Researcher: The target is a sigma-54-dependent Fis family transcriptional regulator from a Pseudomonadota bacterium, possibly just one domain: MDTKRILIVDDEANMCSIMQDILADEGYEVMVAENGSEALQIVREITPDLIITDINMPCMGGLELLREVKSLHPDIQFIIMTGFGELETYLKAMHDGAFDYITKPLNIEMLKIMVAKVLGQNRYFASGIFQRN

The starting binder is an antibody Fv: VH: QVQLQESGAEVMKPGASVKISCKATGYTDLFRPVEWVKQRPGHGLEWIGEIRLKFGKAYYNEKFKGKATFTADTSSNTAYMQLSSLTSEDSAVYYCARMLLKREYWGQGTTLTVSS VL: DIELTQSPATLSVTPGDSVSLSCRASQSSQFGAHWYQQKSHESPRLLIKYTFMSMSGIPSRFSGSGSGTDFTLSINSVETEDFGMYFCQQEYNNTATFGGGTKLEIK

The two are predicted to dock like this:
């Protein structure tokens, strides 16, 4: 009964579909929002374990979403998706508490590995010396 | 058992409108898109568009903008496609489709005949 | 708009032959290409998604390959149940487009 919930936030519907296909096949429950406002509505209804968000979205971008969600639910993990060469955006996201960063175009195997890492790390650190931040 | 059930065959006059339904049973996921596809007899497949039921977000093939309109009823897990201003070129089989766990499910097809 | 060109239009083969069906796109897409089968009087059936991803229940004799604008569906040792139409599809700009199809028929 410990199915992990992932919310995908990307204004490109085809990107949402490919991530749904991949992550559902890995056994996760997957929700989709196409902007930050929709994402916040979903978070209020169903608290996800992980949010994977694109940075550049209309209305509310991914960095604003990260800040809004972390203020309400500090334990929700974030993975940021962004374009190649956006170092300043990456540094900002990590400062604001994102777990890590995935570049586009999407690498399917890296997506699977990173999602498993962020969600499995919570289980591995439950009783150890090393604490989860 | 997952099933997509479309509404039954329709015979319509030119200029009318028709609404085709696609109801999913055995499966509830409002975040998966419902896709709509057209096939005229003896022709290939044409993608009409898609809708995700949760927020009613729809995307259309440019050829079908103004022809097709998608709506959804989340409480009944049903997607709808309305075709307006029907002509003989709208005579076709219309399919809906949805993905679940590396399998794409298809409705049985709705045959639309537009004749005077 | 993406335009997909499938070749050949018709492919006549004997059961047991191995074949390749071609799909060429006018532009590349980060989502690759998808492959569908349609037998007479049936709904389409998704075989391969995102160029390489085999769908659940699809026989291993079907495989996809390609990159950029050139994509291939391979059928290793065609069986009598494989005859029918094959369509490629590509996604672009939140929409999708089917190719014109290749008919696989018995020689």
């Amino acid at each position: 009964m410990d199915t992990k919930r992932i919310l995908i936030v990307d204004d490109e519907a085809n990107m949402c579909s490919i991530m749904q296909d991949i992550l559902a096949d890995e056994g996760y429950e997957v929700m989709v929002a196409e902007n930050g406002s929709e994402a916040l509505q979903i978070v209020r209804e169903i608290t996800p374990d992980l949010i994977i968000t694109d940075i550049n979205m209309p209305c509310m971008g991914g960095l604003e979403l990260l800040r809004e969600v972390k203020s309400l639910h500090p334990d929700i993990q974030f993975i940021i998706m962004t374009g190649f060469g956006e170092l300043e955006t990456y540094l900002k996201a990590m400062h604001d508490g994102a777990f890590d960063y995935i570049t586009k175009p999407l690498n399917i195997e890296m997506l699977k590995i990173m999602v498993a890492k962020v969600l499995g790390q919570n289980r591995y650190f439950a009783s150890g010396i090393f604490q989860r931040n | 058992q997952v099933q997509l059930q479309e509404s039954g065959a329709e015979v319509m006059k030119p200029g009318a409108s028709v609404k085709i339904s696609c109801k999913a049973t055995g499966y509830t996921d409002l975040f998966r898109p419902v896709e709509w596809v057209k096939q005229r007899p003896g022709h290939g497949l044409e993608w009409i568009g898609e809708i995700r039921l949760k927020f009613g977000k729809a995307y259309y093939n440019e050829k079908f903008k103004g022809k097709a309109t998608f709506t959804a009823d989340t409480s009944s897990n049903t997607a709808y496609m309305q075709l307006s201003s029907l002509t003989s070129e709208d005579s076709a089989v219309y399919y809906c489709a949805r993905m679940l766990l590396k399998r794409e499910y298809w409705g049985q097809g709705t045959t639309l005949t537009v004749s005077s | 708009d993406i335009e997909l060109t499938q070749s050949p239009a018709t492919l006549s083969v004997t059961p047991g032959d191995s074949v390749s069906l071609s799909c060429r796109a006018s532009q590349s897409s980060q989502f690759g290409a998808h492959w569908y089968q349609q037998k007479s009087h049936e709904s389409p059936r998704l075989l391969i998604k995102y160029t390489f991803m085999s769908m659940s229940g699809i026989p291993s004799r079907f495989s996809g390959s390609g990159s950029g604008t050139d994509f291939t569906l391979s059928i290793n040792s065609v069986e009598t149940e494989d005859f029918g139409m094959y369509f490629c599809q590509q996604e672009y700009n939140n929409t999708a487009t089917f190719g014109g199809g290749t008919k696989l028929e018995i020689k």

Where does it sit?

Modeller: Mainly along the target helix spanning Ala13 to Asp25, and across a neighbouring strand to the helix bearing Glu38, Ile42 and Glu45. The site mixes acidic and hydrophobic residues. Numbering is sequential along each chain. All structures and changes in binding here are predictions, with nothing measured.

Researcher: What does heavy Lys57Asn do in CDR-H2?

Modeller: It is predicted to boost binding. Lysine forms a salt bridge with target Glu38; asparagine hydrogen-bonds to it instead and still rests against target Glu34. A shorter, neutral side chain apparently suffices beside these acids. This becomes the baseline, the best design so far.

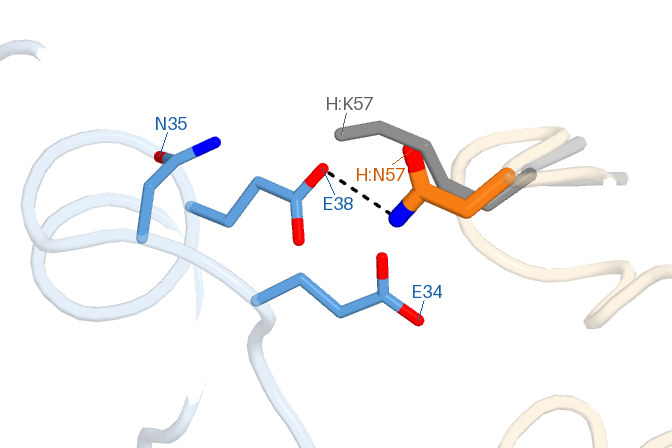
Heavy Lys57Asn near target Glu34 and Glu38, with the old side chain gray, the new one orange and target residues blue. In every panel, a dashed line is a polar contact in that particular model; the discussion ignores those that don't recur across predictions.

Researcher: And heavy Met99Arg in CDR-H3 with light Asn93Gly in CDR-L3?

Modeller: Predicted affinity rises, and both carry forward. Methionine only grazes target Asp21, whereas arginine forms a salt bridge with it, as light Lys49 loses its own. Light Asn93 hardly reaches target Asn14, but glycine's backbone hydrogen-bonds to target Glu12 and Asn14, perhaps because the loop bends more freely. This trial cannot divide the credit.

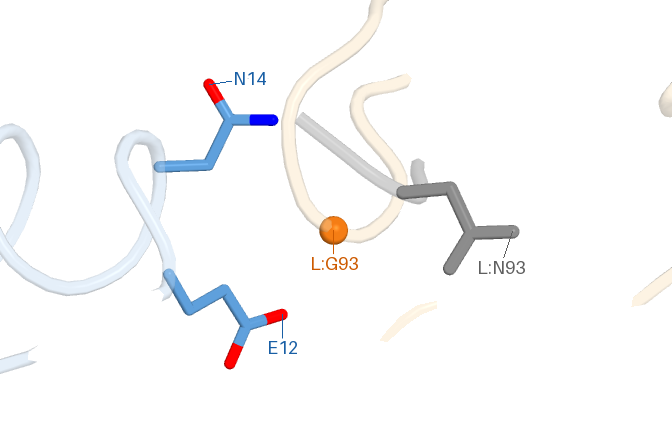
Light Asn93Gly beside target Glu12 and Asn14.

Researcher: What about heavy Phe55Leu in CDR-H2?

Modeller: It scores below the baseline. Phenylalanine lies against target Glu38, Gln41 and Ile42, while leucine misses Gln41. The broad ring probably covers this helix face better.

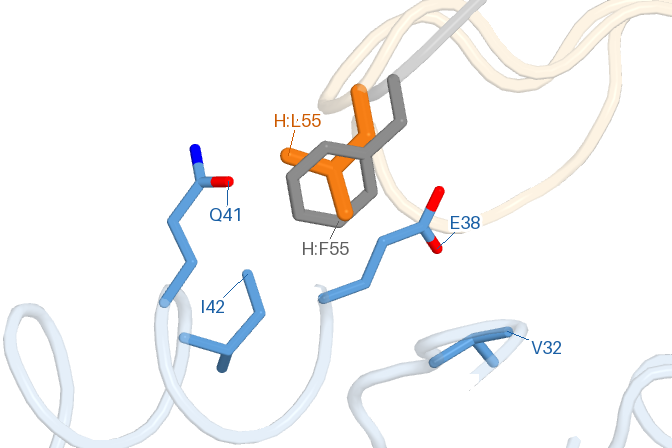
Heavy Phe55Leu with target Glu38, Gln41 and Ile42.

Researcher: How does light Phe31Tyr fare in CDR-L1?

Modeller: It is predicted to be tolerated, without a gain, so phenylalanine stays. Both rings contact target Glu12, Asn14, Met15 and Ile18. The hydroxyl adds hydrogen bonds to target Glu12 and the Met15 backbone, which may only repay the cost of shedding water.

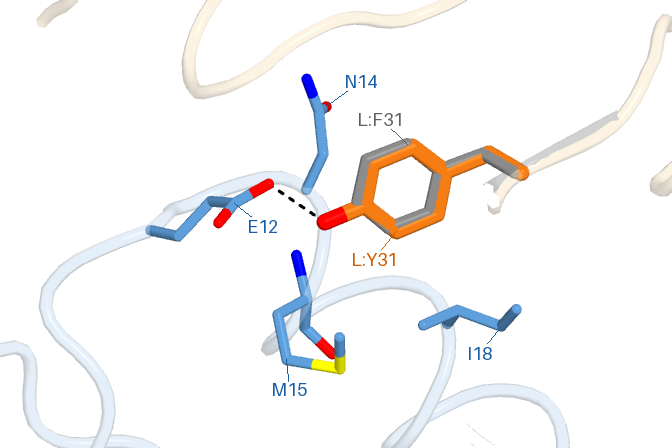
Light Phe31Tyr among target Glu12, Asn14, Met15 and Ile18.

Researcher: And light Tyr50Val in CDR-L2?

Modeller: It scores level with the baseline and is not adopted. Tyrosine touches target Ile18 and Asp21, hydrogen-bonding to the former's backbone and to Asp21. Valine keeps only the nonpolar contact with Ile18, so those bonds seem dispensable.

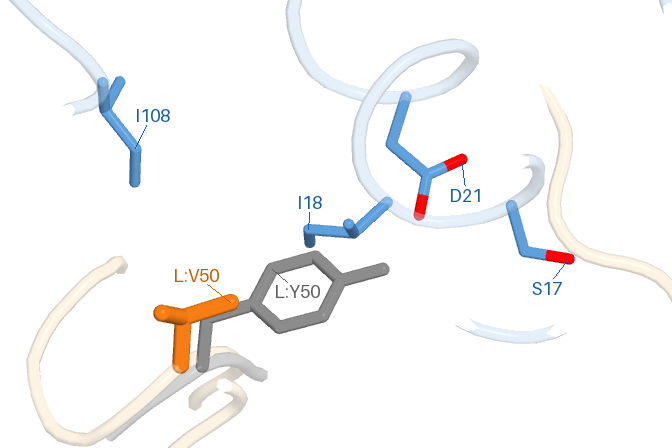
Light Tyr50Val beside target Ile18 and Asp21.

Researcher: Suppose heavy Arg32Asn in CDR-H1 comes with heavy Phe55Asn?

Modeller: Predicted affinity falls sharply. Arginine leans on target Gln20 and forms a salt bridge with Asp21; asparagine instead hydrogen-bonds to target Ser17 and Gln20. Heavy Asn55 gives up the ring's contacts and just brushes target Glu34. The antibody repositions, drawing heavy Phe31 off target Met31 and Ile42. Either replacement could be responsible.

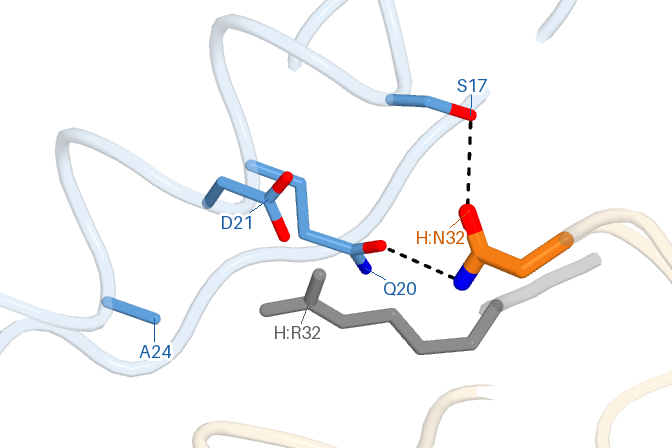
Heavy Arg32Asn with target Ser17, Gln20 and Asp21.

Researcher: What follows from light Phe31Arg with light Gly93Ser?

Modeller: The pair is predicted to diminish binding. Arginine gains a salt bridge with target Glu12 but abandons the ring's contacts with Asn14, Met15 and Ile18. Serine's backbone still bonds to target Asn14, exchanging Glu12 for Ala13. Lost hydrophobic cover is a plausible cause, though serine may contribute, and heavy Arg99 and Lys102 also lose salt bridges.

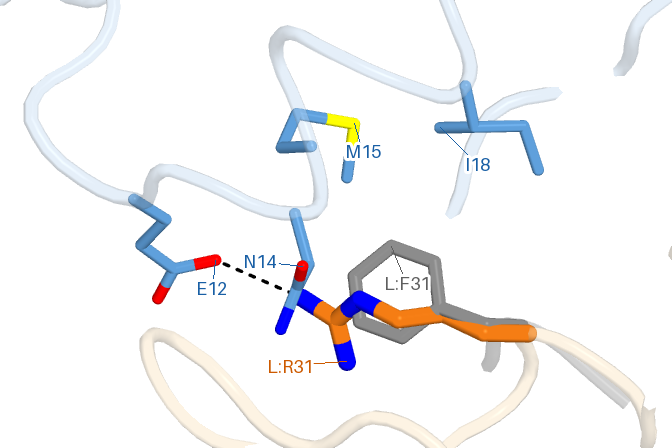
Light Phe31Arg among target Glu12, Asn14, Met15 and Ile18.

Researcher: What if heavy Arg99Met accompanies light Phe31Tyr?

Modeller: Predicted affinity holds steady, and the baseline stands. Tyrosine adds the same hydrogen bonds as before. Methionine loses the salt bridge to target Asp21, which light Lys49 takes back. Since tyrosine alone is neutral, heavy Arg99 appears optional, suggesting that light Gly93 supplies much of the earlier gain.

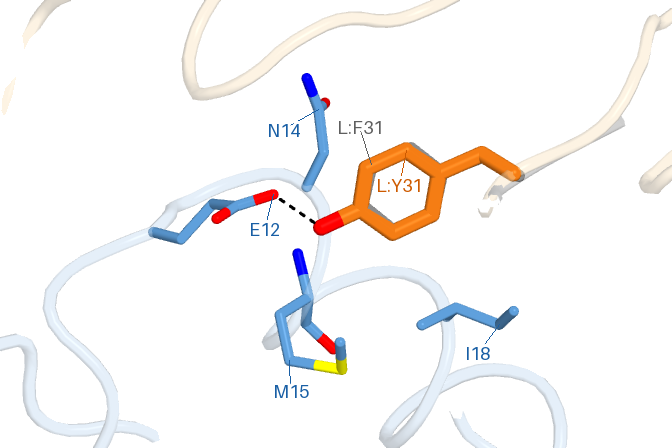
Light Phe31Tyr with target Glu12, Asn14, Met15 and Ile18.

Researcher: How about heavy Phe55Glu with heavy Asn57His?

Modeller: These are predicted to be severely damaging. The baseline has the ring against target Glu38, Gln41 and Ile42, and asparagine bonded to Glu38. The variant cannot be placed reliably, so its contacts are unknown. Glutamate might be repelled by the target's acids, but histidine's part is not separated.

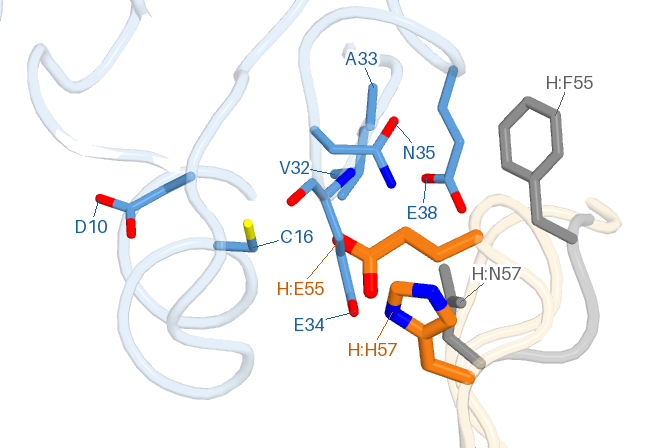
Heavy Phe55Glu and Asn57His, laid onto the earlier design's pose, near target Glu34 and Glu38.

Researcher: And heavy Arg32His with heavy Arg52His, in CDR-H2?

Modeller: They score far below the baseline, with no trustworthy binding arrangement. Heavy Arg52 normally forms a salt bridge with target Glu34, touches Val32, and hydrogen-bonds to Ser17, Gln20 and the Ala13 backbone. Heavy Arg32 pairs with target Asp21. Histidine, shorter and mostly uncharged, probably cannot sustain this network, though the individual costs are unknown.

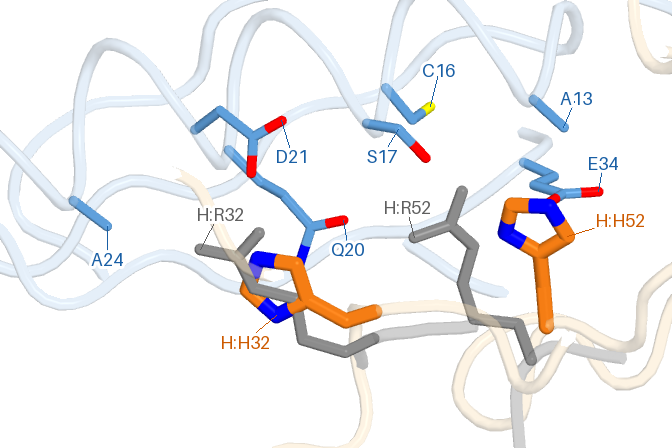
Heavy Arg32His and Arg52His, laid onto the earlier design's pose, near target Ser17, Gln20, Asp21 and Glu34.

Researcher: What does heavy Arg32Pro do alone?

Modeller: It is predicted to diminish binding greatly. Arginine's contacts with target Gln20 and Asp21 vanish, and proline makes no lasting ones. The antibody moves, and heavy Phe31 and Arg52 lose their hydrogen bonds to target Gln20. Both the missing charge and proline's constrained backbone may matter.

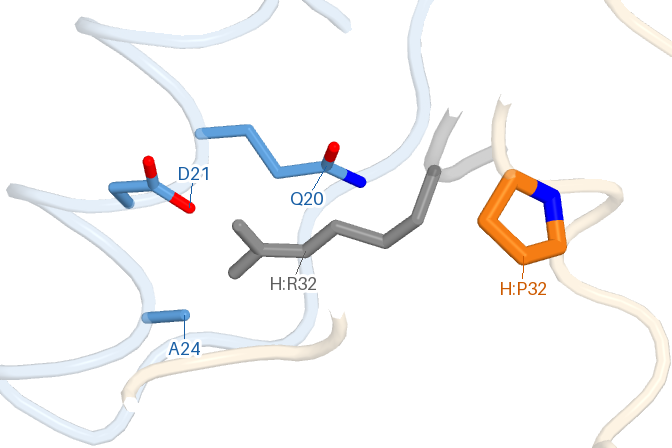
Heavy Arg32Pro beside target Gln20 and Asp21.

Researcher: What about heavy Leu101Arg in CDR-H3 with light Glu91Leu in CDR-L3?

Modeller: The pair is predicted to be advantageous and joins the baseline. Heavy Leu101 touches target Ala24; arginine also reaches Gly27 and hydrogen-bonds to the Ala24 and Tyr28 backbones. Light position 91 contacts target Asn14 either way, but leucine removes a negative charge facing an acidic target, which may help. Meanwhile light Lys49 replaces heavy Lys102 in a salt bridge with target Asp25.

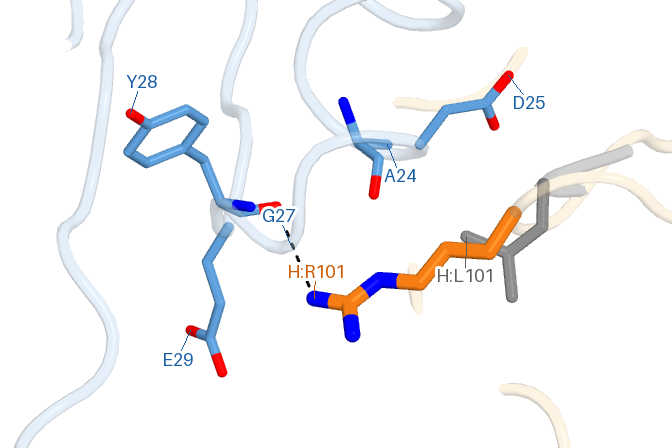
Heavy Leu101Arg with target Ala24, Gly27 and Tyr28.

Researcher: And light Tyr92Leu in CDR-L3?

Modeller: Predicted affinity is essentially unchanged, so tyrosine remains. Either side chain only skims target Asn14. Heavy Arg101 loses its contacts with target Ala24 and Gly27 at no evident cost.

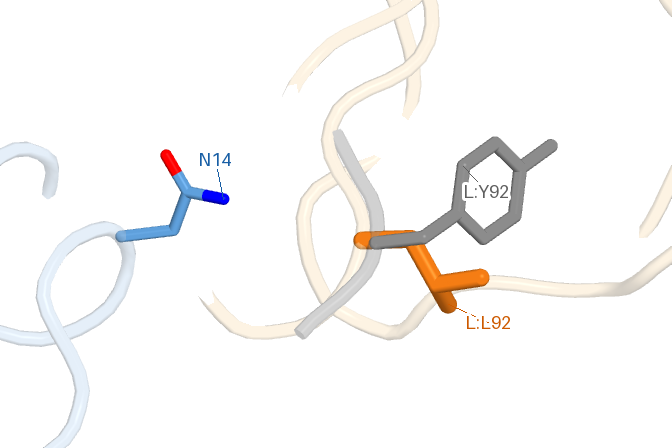
Light Tyr92Leu near target Asn14.

Researcher: How does heavy Arg101Gly compare?

Modeller: It scores about the same and is not kept. Glycine retains none of arginine's contacts with target Ala24, Gly27 or Tyr28. The earlier gain therefore more likely comes from light Leu91, although that replacement never appears alone.

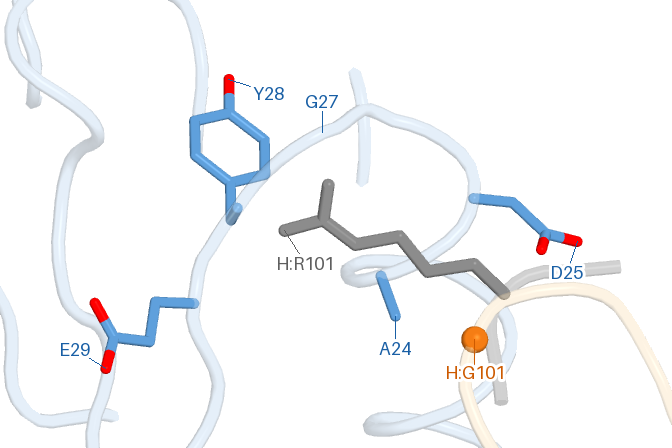
Heavy Arg101Gly with target Ala24, Gly27 and Tyr28.

Researcher: And light Tyr50Pro with light Tyr92Leu?

Modeller: Both together are predicted to be tolerated, leaving the baseline in place. Proline, like valine, keeps the contact with target Ile18 while losing tyrosine's hydrogen bonds and its hold on Asp21. Light Leu92 stays at the margin of target Asn14. Neither position seems to need an aromatic ring.

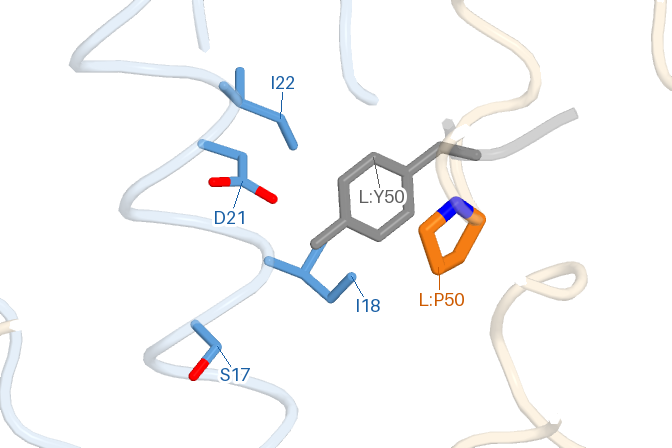
Light Tyr50Pro beside target Ile18 and Asp21.

Researcher: Which design is best overall?

Modeller: The one carrying heavy Lys57Asn, Met99Arg and Leu101Arg, with light Glu91Leu and Asn93Gly. Its predicted binding is far above the start's, with a confidently modelled interface: VH: QVQLQESGAEVMKPGASVKISCKATGYTDLFRPVEWVKQRPGHGLEWIGEIRLKFGNAYYNEKFKGKATFTADTSSNTAYMQLSSLTSEDSAVYYCARRLRKREYWGQGTTLTVSS VL: DIELTQSPATLSVTPGDSVSLSCRASQSSQFGAHWYQQKSHESPRLLIKYTFMSMSGIPSRFSGSGSGTDFTLSINSVETEDFGMYFCQQLYGNTATFGGGTKLEIK

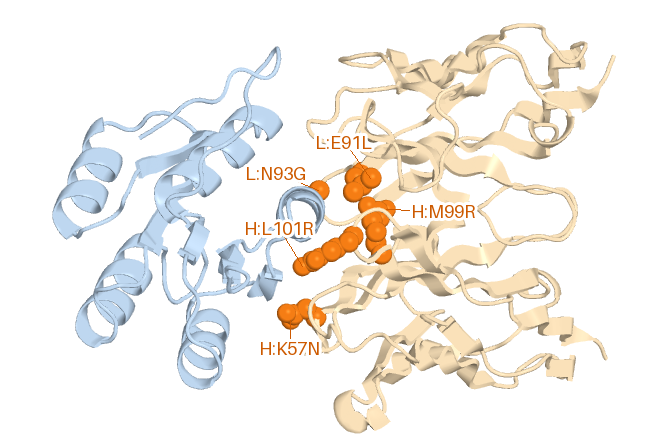
The final complex, target pale blue and binder pale orange, with side chains that differ from the start as orange spheres.

Researcher: What does this target want from a binder?

Modeller: The predictions favor arginine at heavy 32, facing target Gln20 and Asp21, and probably at heavy 52, linking target Ser17, Gln20 and Glu34. They favor an aromatic ring at heavy 55 over target Ile42, and apparently another at light 31 over target Met15 and Ile18. Neutral asparagine suits heavy 57. Glycine at light 93 and leucine at light 91, both by target Asn14, are likely helpful. Heavy 99 and 101 and light 50 and 92 are more permissive.

They argue against proline at heavy 32 and leucine at heavy 55 and, from paired replacements only, against shortening the arginines at heavy 32 and 52 or exchanging those rings for polar or charged side chains. Even on this acidic surface, an extra salt bridge or hydrogen bond need not raise predicted affinity.